The target is a bacterial CYTH domain-containing protein.

Target sequence: MAFEREIKLRFDTAEEARAKILALGATPLHGRRLQEDALLDTEDEMLRRQRSTLRVRSEGGKSLLTFKGPALPGLVKIREEYETVVADGAALLTILEQLGLHIWFRYEKYREEFSADDVVMAVDETPVGTFIELEGGEAAIHATARALGKSPADYITDSYRFLYLQHRDANGLAGHDMVFAGLPTEAPGAKVGRVDA

Starting minibinder sequence: GLTITPKQMERLWSRVQILSDQEDIEGLEGLIEELKRAVPKMSEESAEFLDYVIAYIQQFLERLRKLKAQGKSWKD

Computed backbone of the complex, before any changes:
């Protein structure tokens, strides 16, 4: 699909978010896993100047390359999107580097996905909080947000990078990237590694 | 009361998106007034849907007006 429609909704905990999704009758789609994302651009920020995104995501032993065009005006984020699986993410990153594309921001999150009707619902656990992302048809997004107890004032279209920078500045943190390793202790999946990544 | 069909809901959201793309404040304000006049004629469920659309437009306009006051647009 060339165009993606999505919003973020903030929740206090992943347990709360998951419980609300299941109460809607949603069914599991993809289990909880760690996503490690790298955003790439040229040194002169060609993609950022065009309000576009190039992302390499590593999850569950596979890599995905994603391009997203600029967002249309509105409280639902609508962007042209192209995405494909890539067998060797390390080789992909090397190829992009040779073409002048460098990683300029990294972020991590745990994601668990569910589906109901015409909507995919993702529970995202991030260093800056817990969110549900809704992706699907426009009417279904609004109906699902309402069923989750939210209103249009609660819709977030900001990127995780933007949310992290606001969080960092508000809390006097210094880390460049949105990653769990920058937290003191008790981070999910400490060195024990028993949490599904 | 009158009932709004799923296809009518889709057309209404499309109309909202078109006006939002144009950043057409007057068009969006006019649509709010049109919807407000329709609400009393609707079934309870359809009235709630229209109220939600109104709330969406009001929230979008609030954010758009703040941007315009800063000399910006939604695409900035």
């Amino acid at each position: 699909m060339a165009f993606e429609r999505e919003i973020k909704l903030r929740f206090d905990t992943a347990e709360e978010a998951r419980a609300k999704i299941l109460a809607l009758g949603a069914t599991p789609l993809h289990g909880r896993r760690l996503q490690e994302d790298a955003l790439l651009d040229t040194e002169d920020e060609m993609l950022r100047r065009q309000r576009s995104t190039l992302r390499v995501r590593s999850e569950g032993g596979k890599s995905l390359l994603t391009f997203k065009g600029p967002a249309l005006p509105g409280l639902v984020k609508i962007r042209e999107e192209y995405e494909t699986v890539v067998a060797d993410g390390a080789a992909l990153l090397t190829i992009l580097e040779q073409l002048g594309l460098h990683i300029w921001f990294r972020y991590e999150k745990y994601r668990e996905e569910f589906s109901a009707d015409d909507v995919v619902m993702a529970v995202d656990e991030t260093p800056v909080g817990t969110f549900i992302e809704l992706e699907g048809g426009e009417a279904a997004i609004h109906a699902t947000a309402r069923a989750l107890g939210k209103s249009p004032a609660d819709y977030i279209t900001d990127s995780y990078r933007f949310l992290y920078l606001q969080h960092r500045d508000a809390n006097g943190l210094a880390g460049h990237d949105m990653v769990f390793a920058g937290l003191p202790t008790e981070a999910p999946g400490a060195k024990v590694g028993r949490v599904d990544a | 009361g009158l009932t709004i069909t799923p296809k009518q809901m889709e057309r209404l959201w499309s109309r909202v998106q078109i006006l939002s793309d144009q950043e057409d404040i007057e068009g969006l304000e006019g649509l709010i007034e049109e919807l407000k006049r329709a609400v009393p004629k609707m079934s309870e469920e359809s009235a709630e849907f229209l109220d939600y659309v109104i709330a969406y437009i009001q929230q979008f306009l609030e954010r758009l007006r703040k941007l315009k006051a800063q000399g910006k647009s939604w695409k900035d």

All structures and binding outcomes here are computed predictions, with no affinity measurements behind them.

The first design made the change K75N, and predicted binding was greatly reduced relative to the starting parent. Lys75, in a binder loop, had rested against target Pro73 and hydrogen-bonded through its backbone to target Arg51. With Asn, the binder could not be placed reliably. Asn offers the same backbone groups, so the long Lys side chain may have supported the packing or the loop's shape.

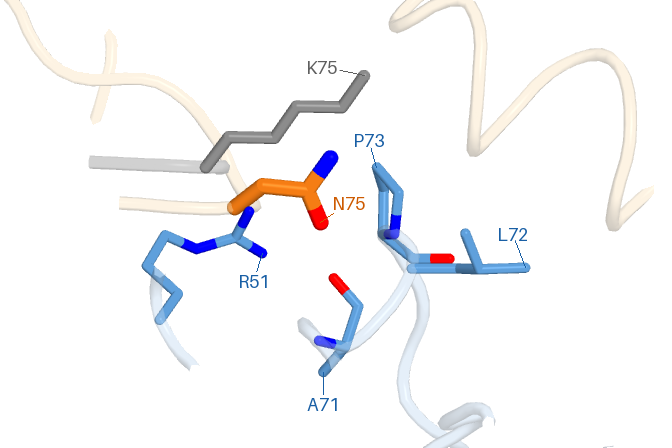
K75N overlaid on the parent's pose, with the old side chain in gray, the new one in orange, and target Arg51, Ala71, Leu72 and Pro73 in blue. Here and below, any dashes link polar atoms that lie close in one sampled model; the text goes by what most predictions agree on, which may be fewer bonds.

Y56I, in helix 3, also sharply reduced predicted binding. Tyr56 had touched target Leu75, His142, Pro152 and Tyr155 and hydrogen-bonded to the Leu75 backbone. No dependable complex emerged with Ile, probably because a short, branched side chain supplies neither the ring's reach nor its hydroxyl.

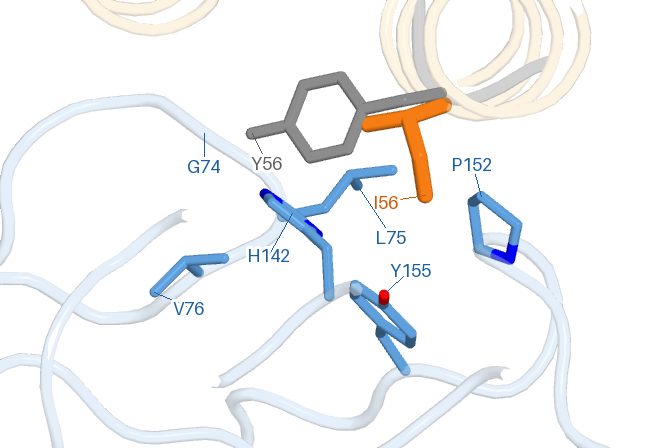
Y56I overlaid on the parent's pose, near target Leu75, His142, Pro152 and Tyr155.

With W13H in helix 1, predicted binding fell steeply. Trp13 had lain across Glu138, Ala139 and His142 on a target helix. The variant's placement was uncertain, but the smaller, more polar His ring presumably covered that patch less well.

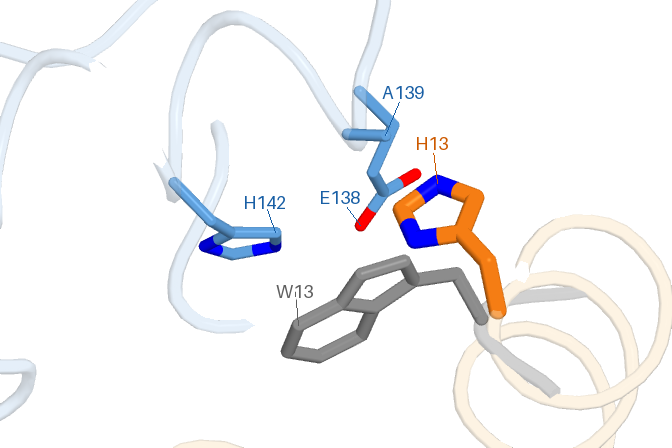
W13H overlaid on the parent's pose, beside target Glu138, Ala139 and His142.

S20Q, further along helix 1, greatly reduced predicted binding too. Ser20 had only grazed target Pro73, so there was little contact to lose. Gln may have been too bulky there, although no trustworthy pose was available to confirm a clash.

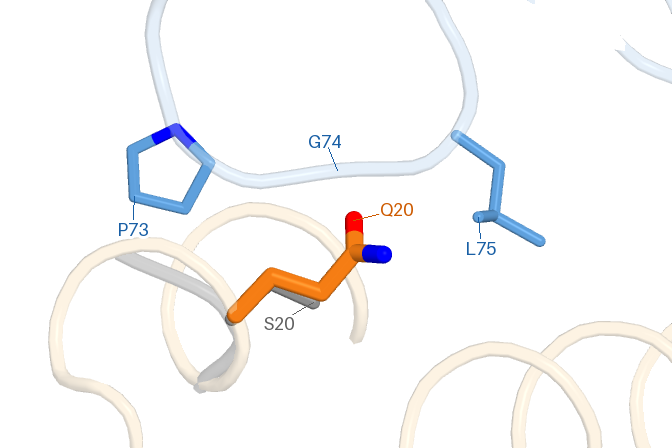
S20Q overlaid on the parent's pose, next to target Pro73, Gly74 and Leu75.

Q59V in helix 3 greatly improved predicted binding, and this design became the parent. Val touched the same target residues as Gln had: Leu75, Pro152 and Ala153. Elsewhere, binder Tyr52 gained packing against target Tyr155, while binder Arg63 lost its hydrogen bond to that residue's backbone. The likely benefit was a compact hydrophobic group on a nonpolar patch, which avoids the cost of pulling an amide out of water.

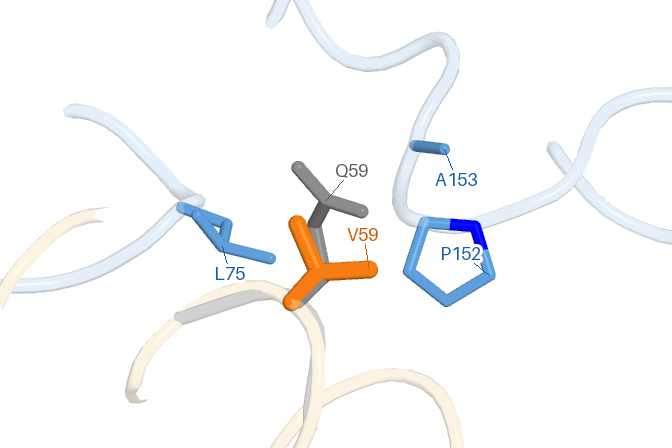
Q59V with target Leu75, Pro152 and Ala153.

Against that new parent, F60I strongly reduced predicted binding. Phe60 in helix 3 had spanned Pro73, Gly74 and Leu75 of a target loop, whereas Ile reached only Leu75. Binder Gln17 also lost its hydrogen bond to the target Pro73 backbone and its contact with target Ile78, and binder Tyr52 stopped packing against target Tyr155. The flat ring seemed to help seat the wider interface.

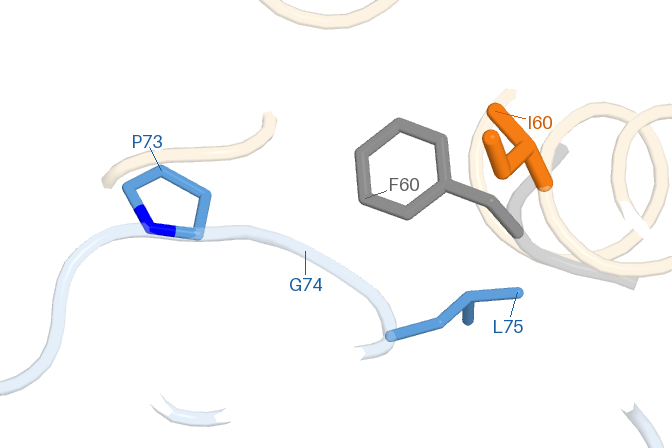
F60I beside target Pro73, Gly74 and Leu75.

S20A left predicted binding essentially unchanged and was not kept. Ala, like Ser, just brushed target Pro73. Taken with S20Q, this suggested that small size mattered more at position 20 than the hydroxyl did.

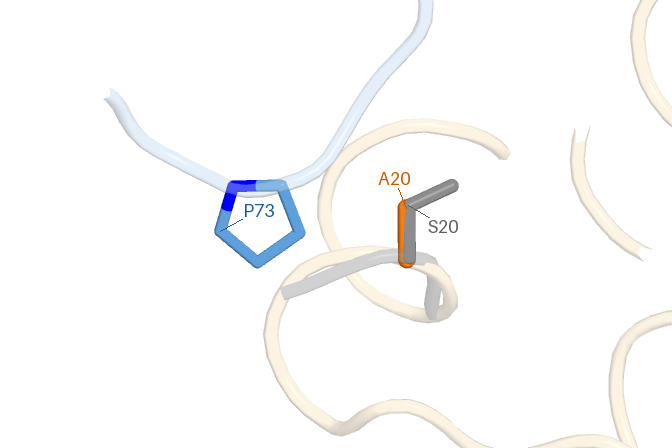
S20A near target Pro73.

Predicted binding was reduced by W74Q, in the binder's C-terminal loop. Trp74 had covered target Pro73 and Gly74. Gln still touched Pro73 and formed a hydrogen bond to the Gly74 backbone, but that bond apparently did not repay the loss of the broad indole surface.

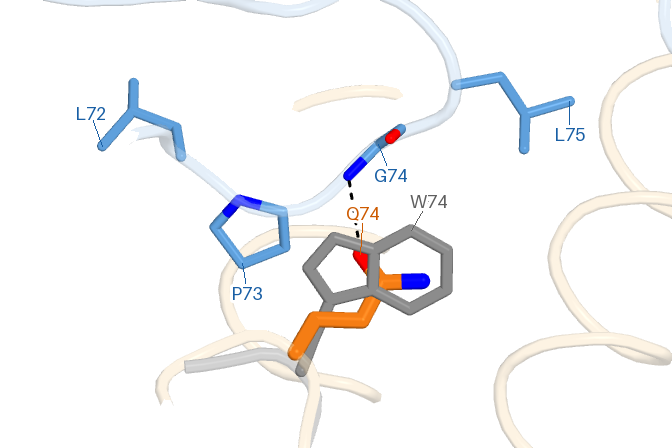
W74Q with target Leu72, Pro73, Gly74 and Leu75.

F60V brought a large reduction in predicted binding. Like Ile, Val kept target Leu75 but gave up Pro73 and Gly74, and the same contacts of binder Gln17 and Tyr52 disappeared. Both replacements were hydrophobic, so the position probably depended on the size and shape of Phe.

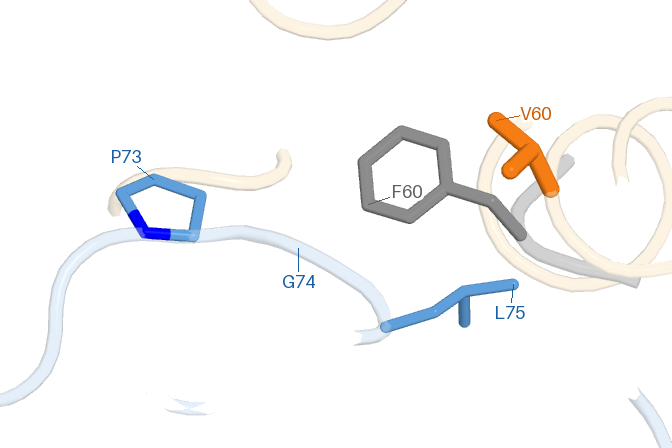
F60V beside target Pro73, Gly74 and Leu75.

Y52F, in helix 3, reduced predicted binding. Tyr52 had packed against target Arg146, Ser151, Pro152 and Tyr155, with a hydrogen bond to Tyr155. Phe retained Arg146 and Pro152 and picked up target His142, but lost Ser151 and Tyr155, while binder Gln17 came away from target Ile78. Removing the hydroxyl accounted for the missing hydrogen bond, though not necessarily for the outcome.

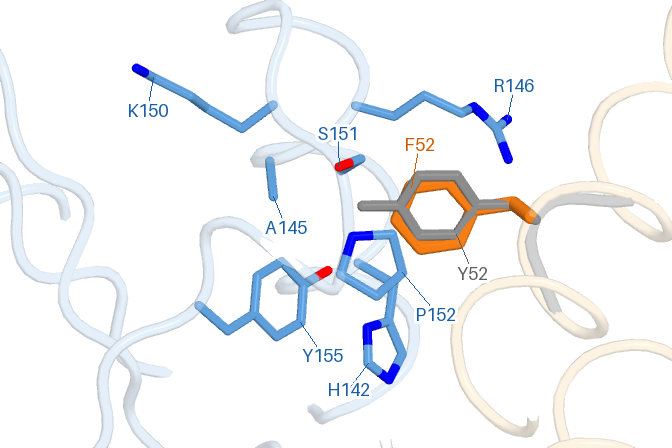
Y52F among target His142, Arg146, Ser151, Pro152 and Tyr155.

With K75M, predicted binding stayed about the same, and the parent kept Lys. Met preserved the backbone hydrogen bond to target Arg51 and the contact with target Pro73, and it also leaned on Arg51. Set beside K75N, this pointed to a need for a long, flexible side chain, with the positive charge dispensable.

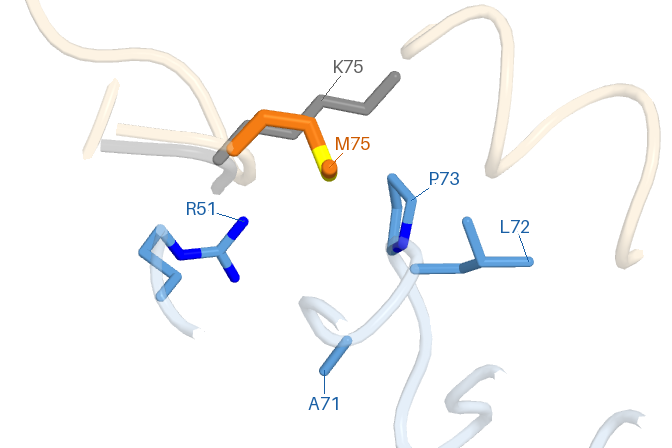
K75M with target Arg51, Ala71, Leu72 and Pro73.

Y52I left predicted binding roughly unchanged and was not carried forward. Ile touched only target His142 and Arg146, and binder Gln17 again lost target Ile78. However, binder Trp13 gained contact with target Glu138, and binder Tyr56 with target Gly74, which may have compensated. The hydrogen bond to target Tyr155 was evidently not essential, and the contacts did not fully explain why Ile fared better than Phe.

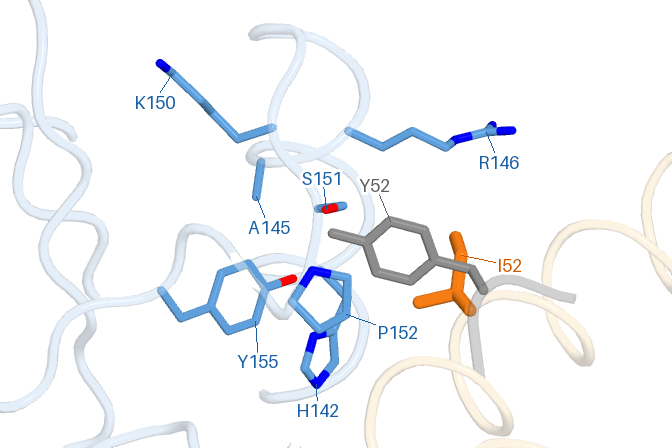
Y52I among target His142, Arg146, Ser151, Pro152 and Tyr155.

Predicted binding improved with F49Q in helix 3, making this design the parent. Both Phe and Gln made only glancing contact with target Arg146, so the contacts offered no explanation. One possibility is that a polar side chain was better suited to the edge of the interface, near a charged residue.

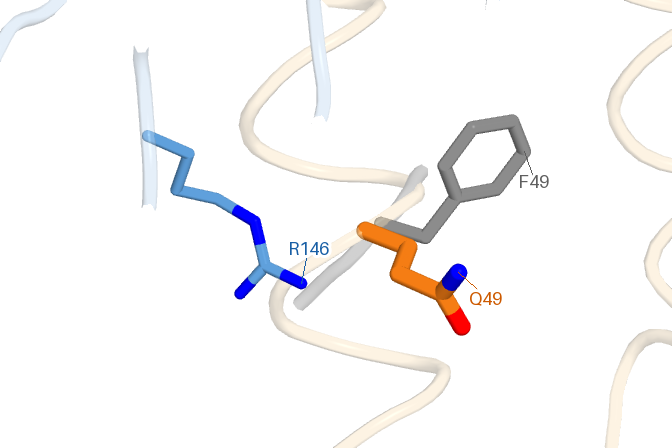
F49Q near target Arg146.

D21I, in helix 1, improved predicted binding further and was adopted into the parent. Asp21 had scarcely reached target Leu72 and Pro73, whereas Ile packed against Leu72. Binder Glu23 gained contact with Pro73, and binder Gln17 traded its hydrogen bond to the Pro73 backbone for one to target Arg5. Replacing a carboxylate with a hydrocarbon plausibly suited this nonpolar loop, though the neighboring shifts may have contributed.

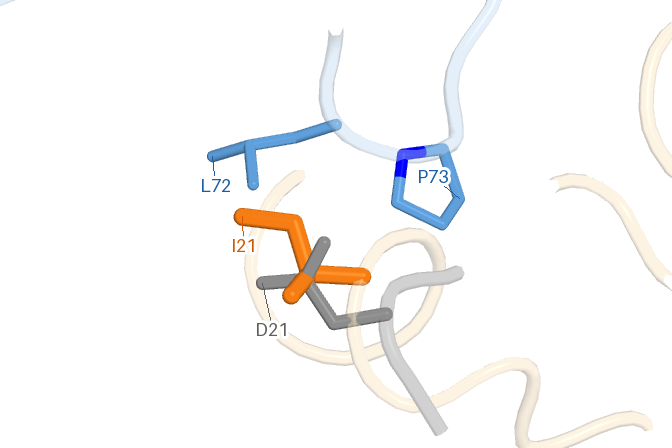
D21I beside target Leu72 and Pro73.

A55D in helix 3 made no appreciable difference to predicted binding and was set aside. Asp sat against target Pro152 just as Ala had, perhaps with its charge turned toward solvent.

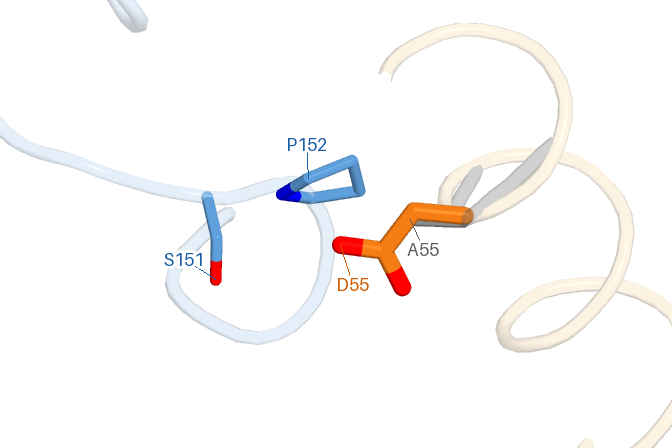
A55D with target Ser151 and Pro152.

Predicted binding was likewise unchanged by A55I, so Ala stayed. The larger side chain still touched only target Pro152. With small, charged and branched residues performing alike, position 55 appeared to be a tolerant edge site.

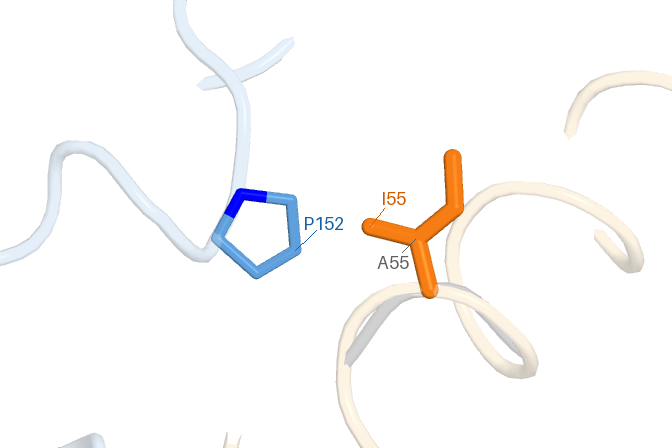
A55I next to target Pro152.

The best design overall carried D21I/F49Q/Q59V. Its predicted binding was greatly improved over the start, and its interface was modelled with confidence.

Final sequence: GLTITPKQMERLWSRVQILSIQEDIEGLEGLIEELKRAVPKMSEESAEQLDYVIAYIQVFLERLRKLKAQGKSWKD

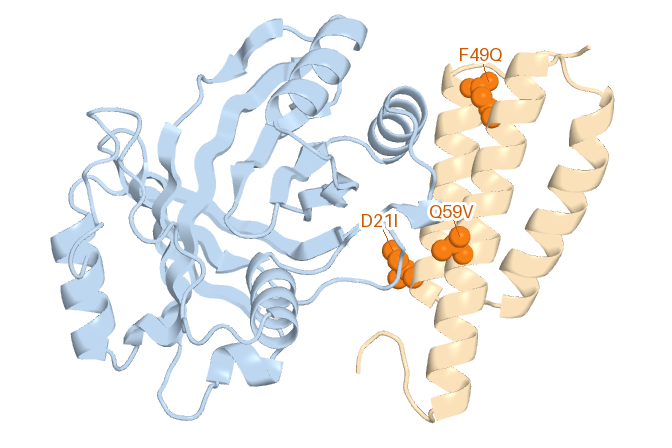
The final complex, with the target in pale blue, the binder in pale orange and the D21I/F49Q/Q59V side chains as orange spheres.

For this target, the predictions favored a binder built around large aromatic side chains. Phe60 and Trp74 covered the target loop from Pro73 to Leu75, Tyr56 bridged that loop to target His142, Pro152 and Tyr155, and Trp13 lay against target Ala139 and His142. Around this core, they favored branched hydrophobic residues facing nonpolar surfaces, with Val59 against target Leu75 and Ala153, and Ile21 against target Leu72. Near target Arg146, Gln was preferred to Phe at binder position 49. Binder Glu45 and Glu48 formed salt bridges to that arginine, although neither was varied.

The predictions also favored a small residue at binder position 20, a long one such as Lys or Met at 75, and Tyr or Ile over Phe at 52, while position 55 was permissive. What they argued against was shrinking the core aromatics, crowding position 20, shortening position 75 to Asn, or leaving Asp at 21 and Gln at 59 facing the target's hydrophobic patches.